The target is a SUKH-3 domain-containing protein from a Clostridiaceae bacterium.

Target sequence: MNQNTINRLLYAGWHHNRKININSIKQKYNQIGLEMPNNVEQFLIEFGMIKIDAPDKKYYDVDFNPFKAIGDYFDSDYFRECLIEYGVNDMVYPIGEARQSNLIVLMTEQNVFYCFTDGCLVKVGDCIEDMLDCLVGECRKEEIILN

Starting minibinder sequence: RVRRFEVPEELAPLVIAVLFRSPEFADIKIHAWRRRDGRAFIDVDEEDAPSLEEIVRRAEEQR

All structures and binding effects described here came from computer modelling, and none was measured in an experiment.

The first design combined F20Y, E24H and A26V, and its predicted binding was reduced. The model could not place it reliably, so the starting sequence remained the template. There, the binder's Phe20, on the first helix, lay against the target's Leu103, Cys115, Val122, Val124, Leu135 and Glu142. Tyrosine's hydroxyl may have suited that mostly nonpolar patch poorly. The loop mutations could also have mattered, as Ala26 had touched the target's Tyr60 and Glu24 had grazed its Lys57.

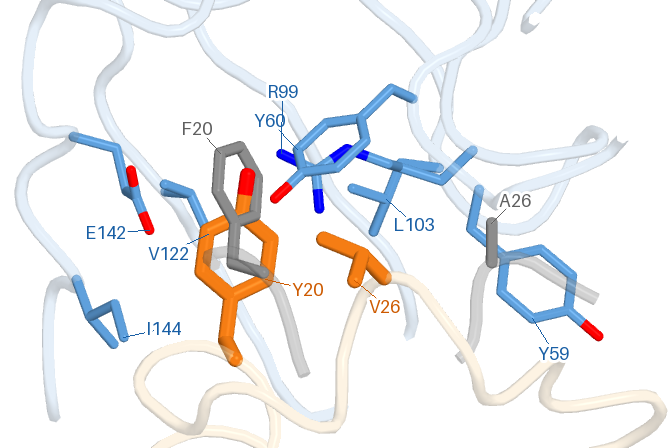
F20Y and A26V near the target's Tyr60, Leu103 and Val122, with old side chains in gray, new ones in orange and target residues in blue. Only one of the repeated predictions is pictured each time, with dashes for its possible hydrogen bonds; a bond that most other predictions lack is treated as absent in the text.

With L19F and W33L, the second design was expected to be a much stronger binder, and it became the template. On the helix, Leu19 had made a backbone hydrogen bond to the target's Tyr60, whereas Phe19 rested against its Cys120, a good partner for an aromatic ring. On the second strand, Trp33 had contacted the target's Asp118, while the smaller Leu33 only brushed Gly119 and Asn147. The binder also shifted, bringing its Ala17 against the target's Ile144 and easing a like-charge approach between its Arg21 and the target's Lys141, though some backbone hydrogen bonds were lost. Either mutation could have driven the gain.

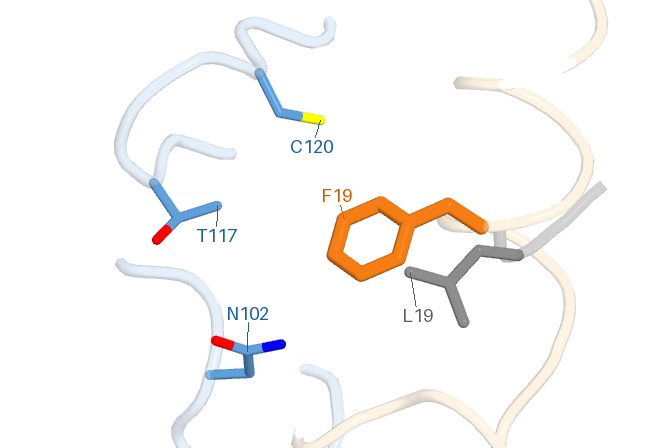
L19F beside the target's Asn102, Thr117 and Cys120.

I16T, I28V and L33F came next, and made binding far less likely, by the model. No dependable complex emerged. The binder's Ile16 had leaned on the target's Ile144, so a smaller, polar threonine plausibly weakened a hydrophobic contact. Ile28 had bonded through its backbone to the target's Asn102 and Leu33 had been peripheral, leaving their share of the loss unclear.

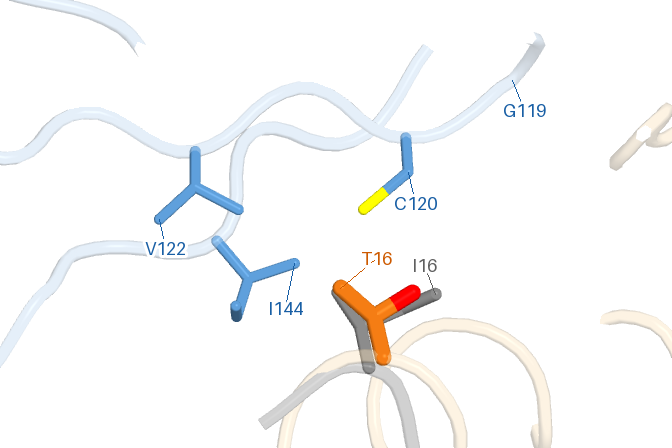
I16T with the target's Cys120, Val122 and Ile144.

The fourth design carried I16L, P23V and D27S. Predicted binding improved, and all three passed into the template. Leu16 kept the contact with the target's Ile144 and also reached Cys120, suggesting that leucine's shape fitted this spot better. In the loop, Pro23 had touched the target's Lys57, Lys58 and Tyr59, and Val23 retained only Lys57. Ser27, like the aspartate before it, merely skimmed the target's Asn102.

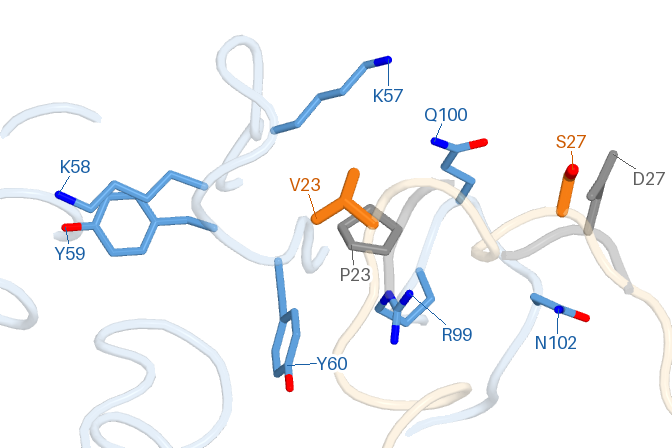
P23V and D27S near the target's Lys57, Tyr59, Tyr60 and Asn102.

F20L together with R35K gave what was expected to be a much weaker binder, whose position on the target was uncertain. Leucine is hydrophobic, but may have been too small to cover the patch beneath Phe20. On the second strand, Arg35 had lain along the target's Leu146 and hydrogen-bonded to the backbone of Asn147, an arrangement the shorter lysine might not reproduce.

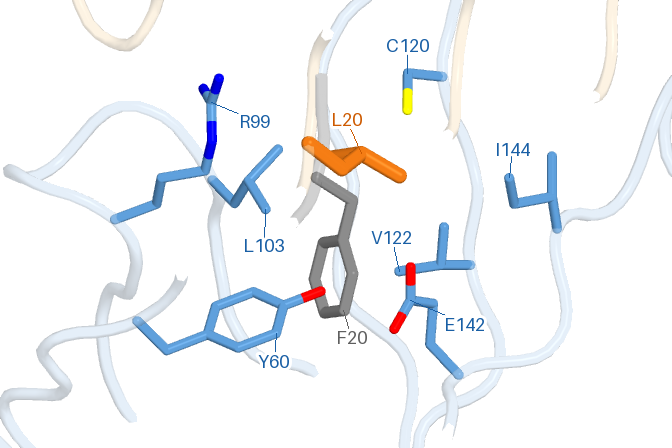
F20L among the target's Tyr60, Leu103, Val122 and Glu142.

The sixth design restored two starting residues through F19L and V23P. Predicted binding fell sharply, and the model found no trustworthy placement. In the template, Phe19 covered the target's Thr117 and Cys120, and Val23 touched its Lys57. Since proline at 23 had accompanied the large gain in the second design, losing the aromatic ring seemed the likelier cause.

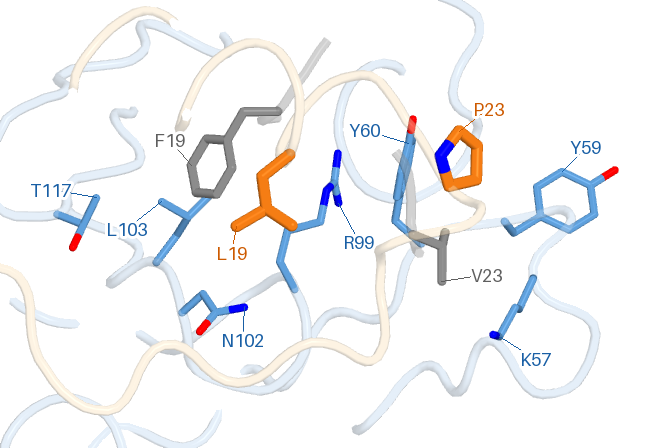
V23P and F19L with the target's Lys57, Tyr60 and Thr117.

After F19Y and R21E, the binder was far less likely to bind, by the model, which could not settle on a complex. The helix residue Arg21 had formed a salt bridge with the target's Glu142, and glutamate would turn that attraction into repulsion. Tyr19 kept a ring but added a hydroxyl that may have been hard to accommodate.

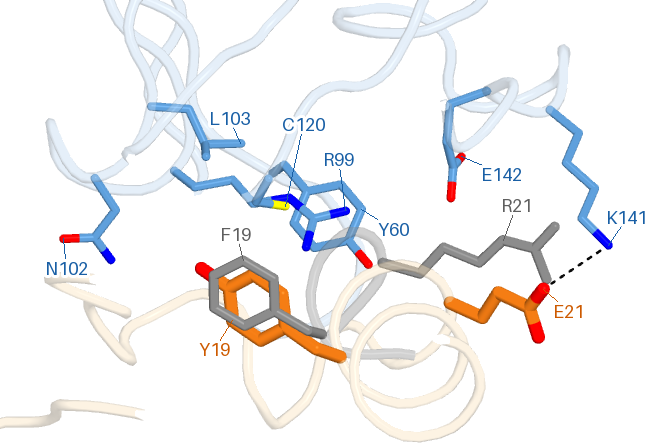
R21E and F19Y near the target's Cys120, Lys141 and Glu142.

The eighth design, with R21T, V23E and I28M, was also expected to be a much weaker binder and could not be positioned with confidence. Threonine had neither the charge nor the reach to replace Arg21 at the target's Glu142. Glu23 might in principle have paired with the target's Lys57, and Met28 could still have offered its backbone to Asn102, but neither possibility could be checked.

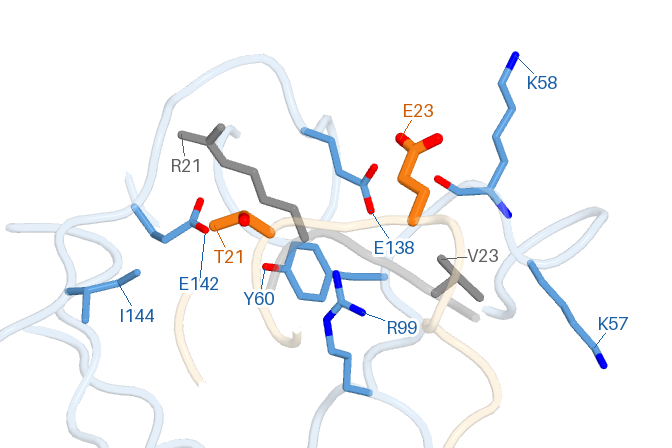
R21T and V23E with the target's Lys57, Tyr60 and Glu142.

A26D and K29R, both in the binder's loop, improved predicted binding and were adopted into the template. Ala26 had touched the target's Arg99 and Gln100 and made a backbone hydrogen bond to Asn102. Asp26 kept the Gln100 and Asn102 interactions and added a salt bridge to Lys57. Arg29 settled against the target's Asn102, which lysine had only grazed. Elsewhere, the binder's Arg21 gained hydrogen bonds to the backbone of the target's Cys134 and Arg140, while its Phe20 lost touch with Leu135. The new charge pair was a plausible source of the gain, though it was not tested alone.

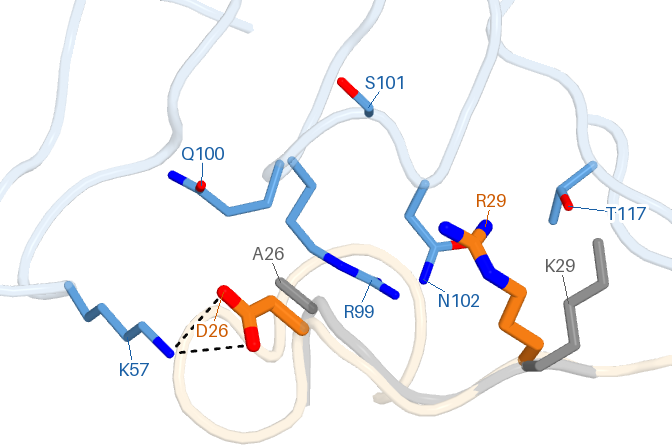
A26D and K29R beside the target's Lys57, Gln100 and Asn102.

The tenth design introduced R21D and S22T, and predicted binding was greatly reduced. Asp21 found a salt bridge with the target's Lys141, but it sat near the like-charged Glu142 and gave up arginine's hydrogen bonds to Cys134 and Arg140. Both new residues made backbone hydrogen bonds to the target's Tyr60, while the binder's Phe19 lost its packing with Arg99 and Thr117. The new salt bridge apparently could not repay these losses.

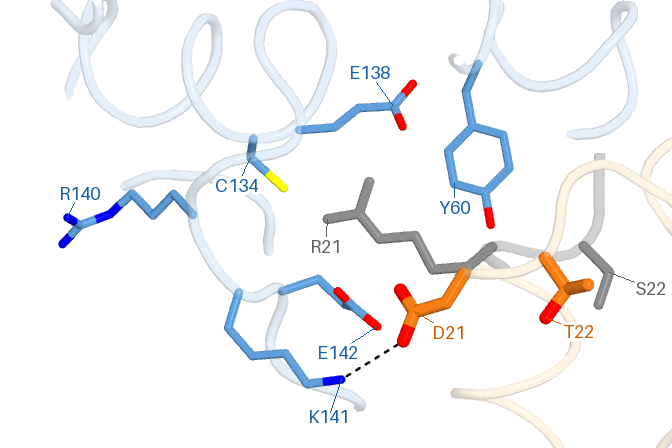
R21D and S22T near the target's Tyr60, Arg140, Lys141 and Glu142.

Combining L16M, H31R and R35Q made binding much less likely, by the model. Met16 met the same target residues as leucine, Cys120 and Ile144, and position 31 stayed on the fringe near Asp118. Gln35 still touched the target's Leu146 but lost the hydrogen bond to Asn147, and the binder's Phe20 lost its backbone bond to the target's Arg99. These missing bonds may have explained part of the drop.

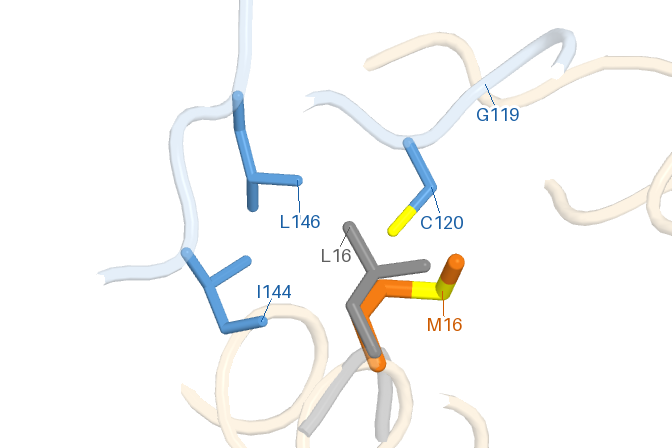
L16M with the target's Cys120, Ile144 and Leu146.

In the twelfth design, F19L was paired with R35K. It was expected to be a far weaker binder, and its modelled placement was unreliable. Leucine removed the ring that spanned the target's Arg99, Thr117 and Cys120, while lysine put the bond to Asn147 at risk. Each mutation had appeared in an earlier losing design, but never alone, so their effects could not be separated.

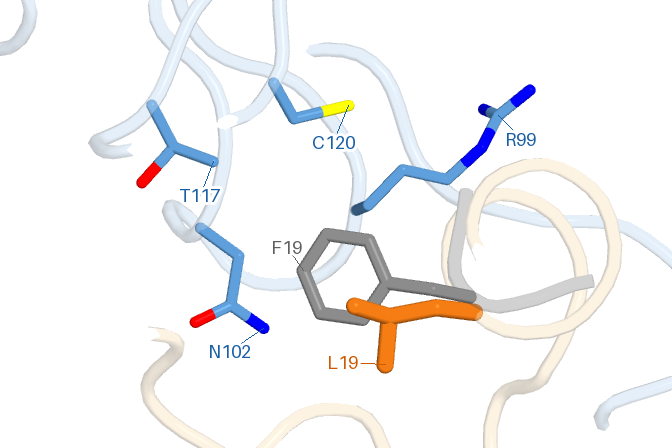
F19L beside the target's Arg99, Thr117 and Cys120.

F19N, F20V and R21Q changed three consecutive helix residues, and predicted binding dropped steeply. With no credible complex to inspect, the template offered the only clues. Asparagine and valine would leave much of the surface under the two rings uncovered, and neutral glutamine could not form a salt bridge with the target's Glu142.

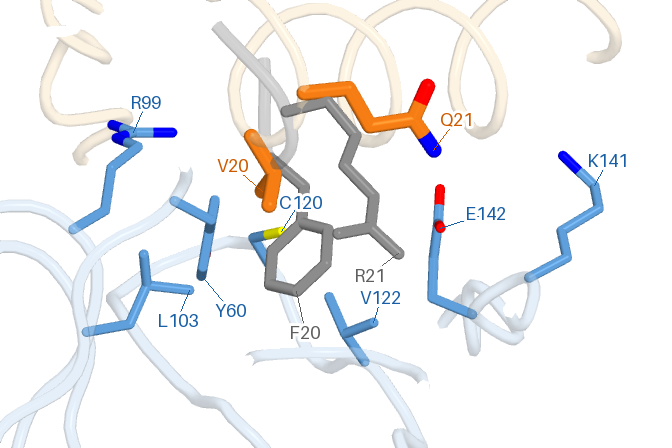
F20V and R21Q, laid onto the earlier design's pose, with the target's Leu103, Val122 and Glu142.

The fourteenth design contained R21M, S22N and F25H and was far less likely to bind, by the model. Its binding position was unresolved. The loop residues Ser22 and Phe25 had made only glancing contact with the target's Arg99, which pointed suspicion at position 21. Methionine is long, but lacks the charged group with which arginine had engaged the target's Glu142 and nearby backbone.

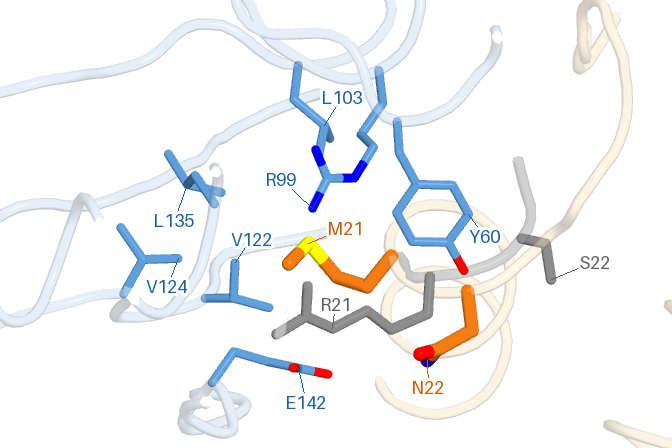
R21M and S22N near the target's Tyr60, Arg99 and Glu142.

When F19L was combined with R21E, predicted binding was again greatly reduced, and no convincing complex formed. The design lost the ring over the target's Thr117 and Cys120 and put an acid where arginine had paired with Glu142. Either change might have been enough.

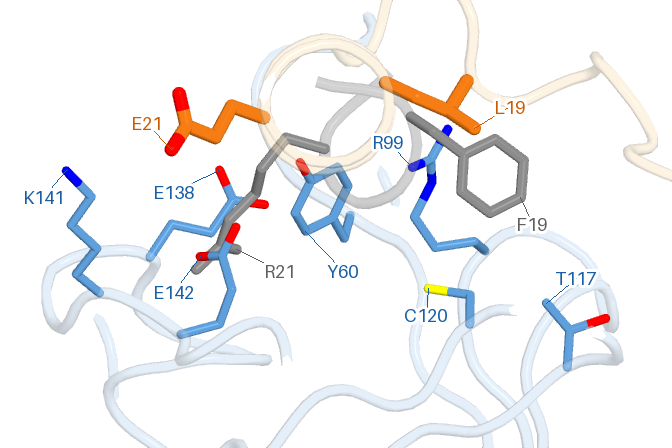
R21E and F19L with the target's Thr117, Cys120, Lys141 and Glu142.

A12V, F20L and I28F yielded a design expected to bind much more weakly, and the model could not dock it with any certainty. The binder's Ala12 had only just reached the target's Leu146, and Ile28 had bonded to Asn102 through its backbone. Shrinking Phe20 was the most obvious liability, although the two bulkier residues might also have caused crowding.

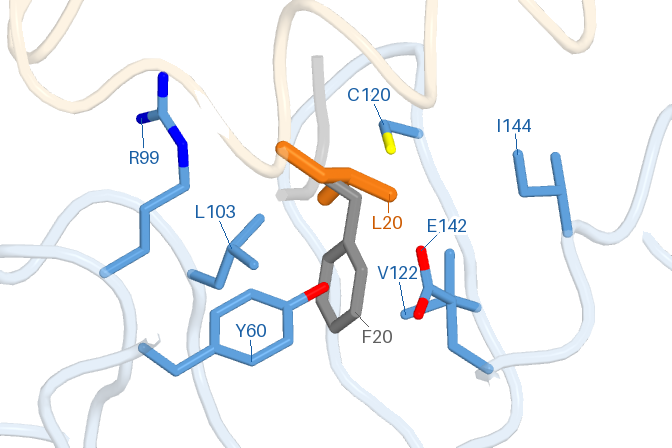
F20L surrounded by the target's Tyr60, Leu103, Val122 and Glu142.

The seventeenth design returned two positions to their starting residues with L16I and R29K. Predicted binding was much reduced. Ile16 still touched the target's Cys120 and Ile144, while Lys29 only skirted Asn102 and Thr117. The binder's Phe20 lost its backbone bond to the target's Arg99 and Val23 lost contact with Tyr60, but Phe20 regained Leu135 and Phe25 bonded to Arg99. These modest rearrangements did not explain so large a loss.

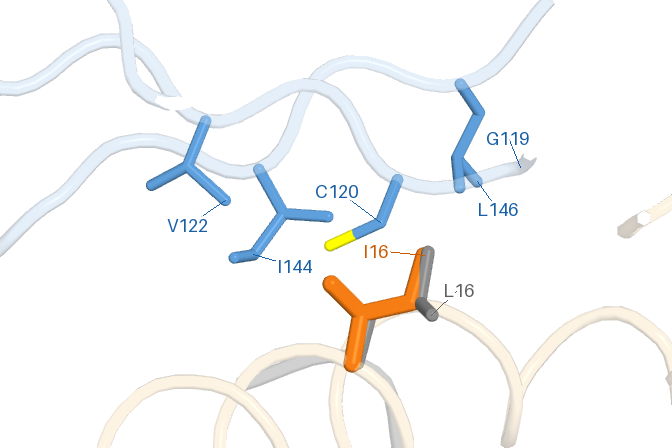
L16I with the target's Cys120, Val122 and Ile144.

The ninth design was therefore the best overall. It carried I16L, L19F, P23V, A26D, D27S, K29R and W33L, had a confidently modelled interface, and was expected to be a much stronger binder than the starting sequence.

Final sequence: RVRRFEVPEELAPLVLAVFFRSVEFDSIRIHALRRRDGRAFIDVDEEDAPSLEEIVRRAEEQR

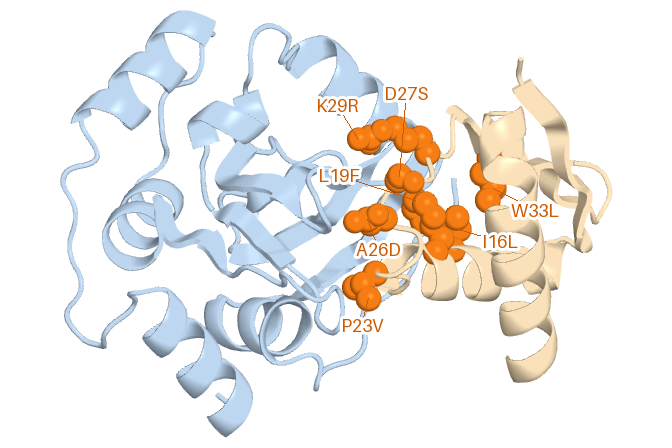
The final complex, with the target in pale blue, the binder in pale orange and the side chains that differ from the start as orange spheres.

Taken together, the predictions favored a binder helix with a hydrophobic face: leucine at 16 against the target's Cys120 and Ile144, phenylalanine at 19 over Arg99, Thr117 and Cys120, and phenylalanine at 20 on the patch around Leu103, Cys115, Val122 and Val124. Beside these, they favored arginine at 21, pairing with the target's Glu142 and bonding to the backbone of Cys134 and Arg140. The preferred loop offered aspartate at 26 to the target's Lys57, and arginine at 29 and the backbone of residues 26 and 28 to Asn102. On the strand, the preferred design had leucine at 33 by the target's Gly119 and arginine at 35 reaching Leu146 and Asn147.

The predictions disfavored smaller side chains or tyrosine at 19 and 20, acidic or neutral residues at 21, threonine or methionine at 16, isoleucine in place of that position's leucine, and lysine or glutamine at 35. Because every design changed several residues at once, each of these preferences remained an inference, best supported at positions 19 to 21.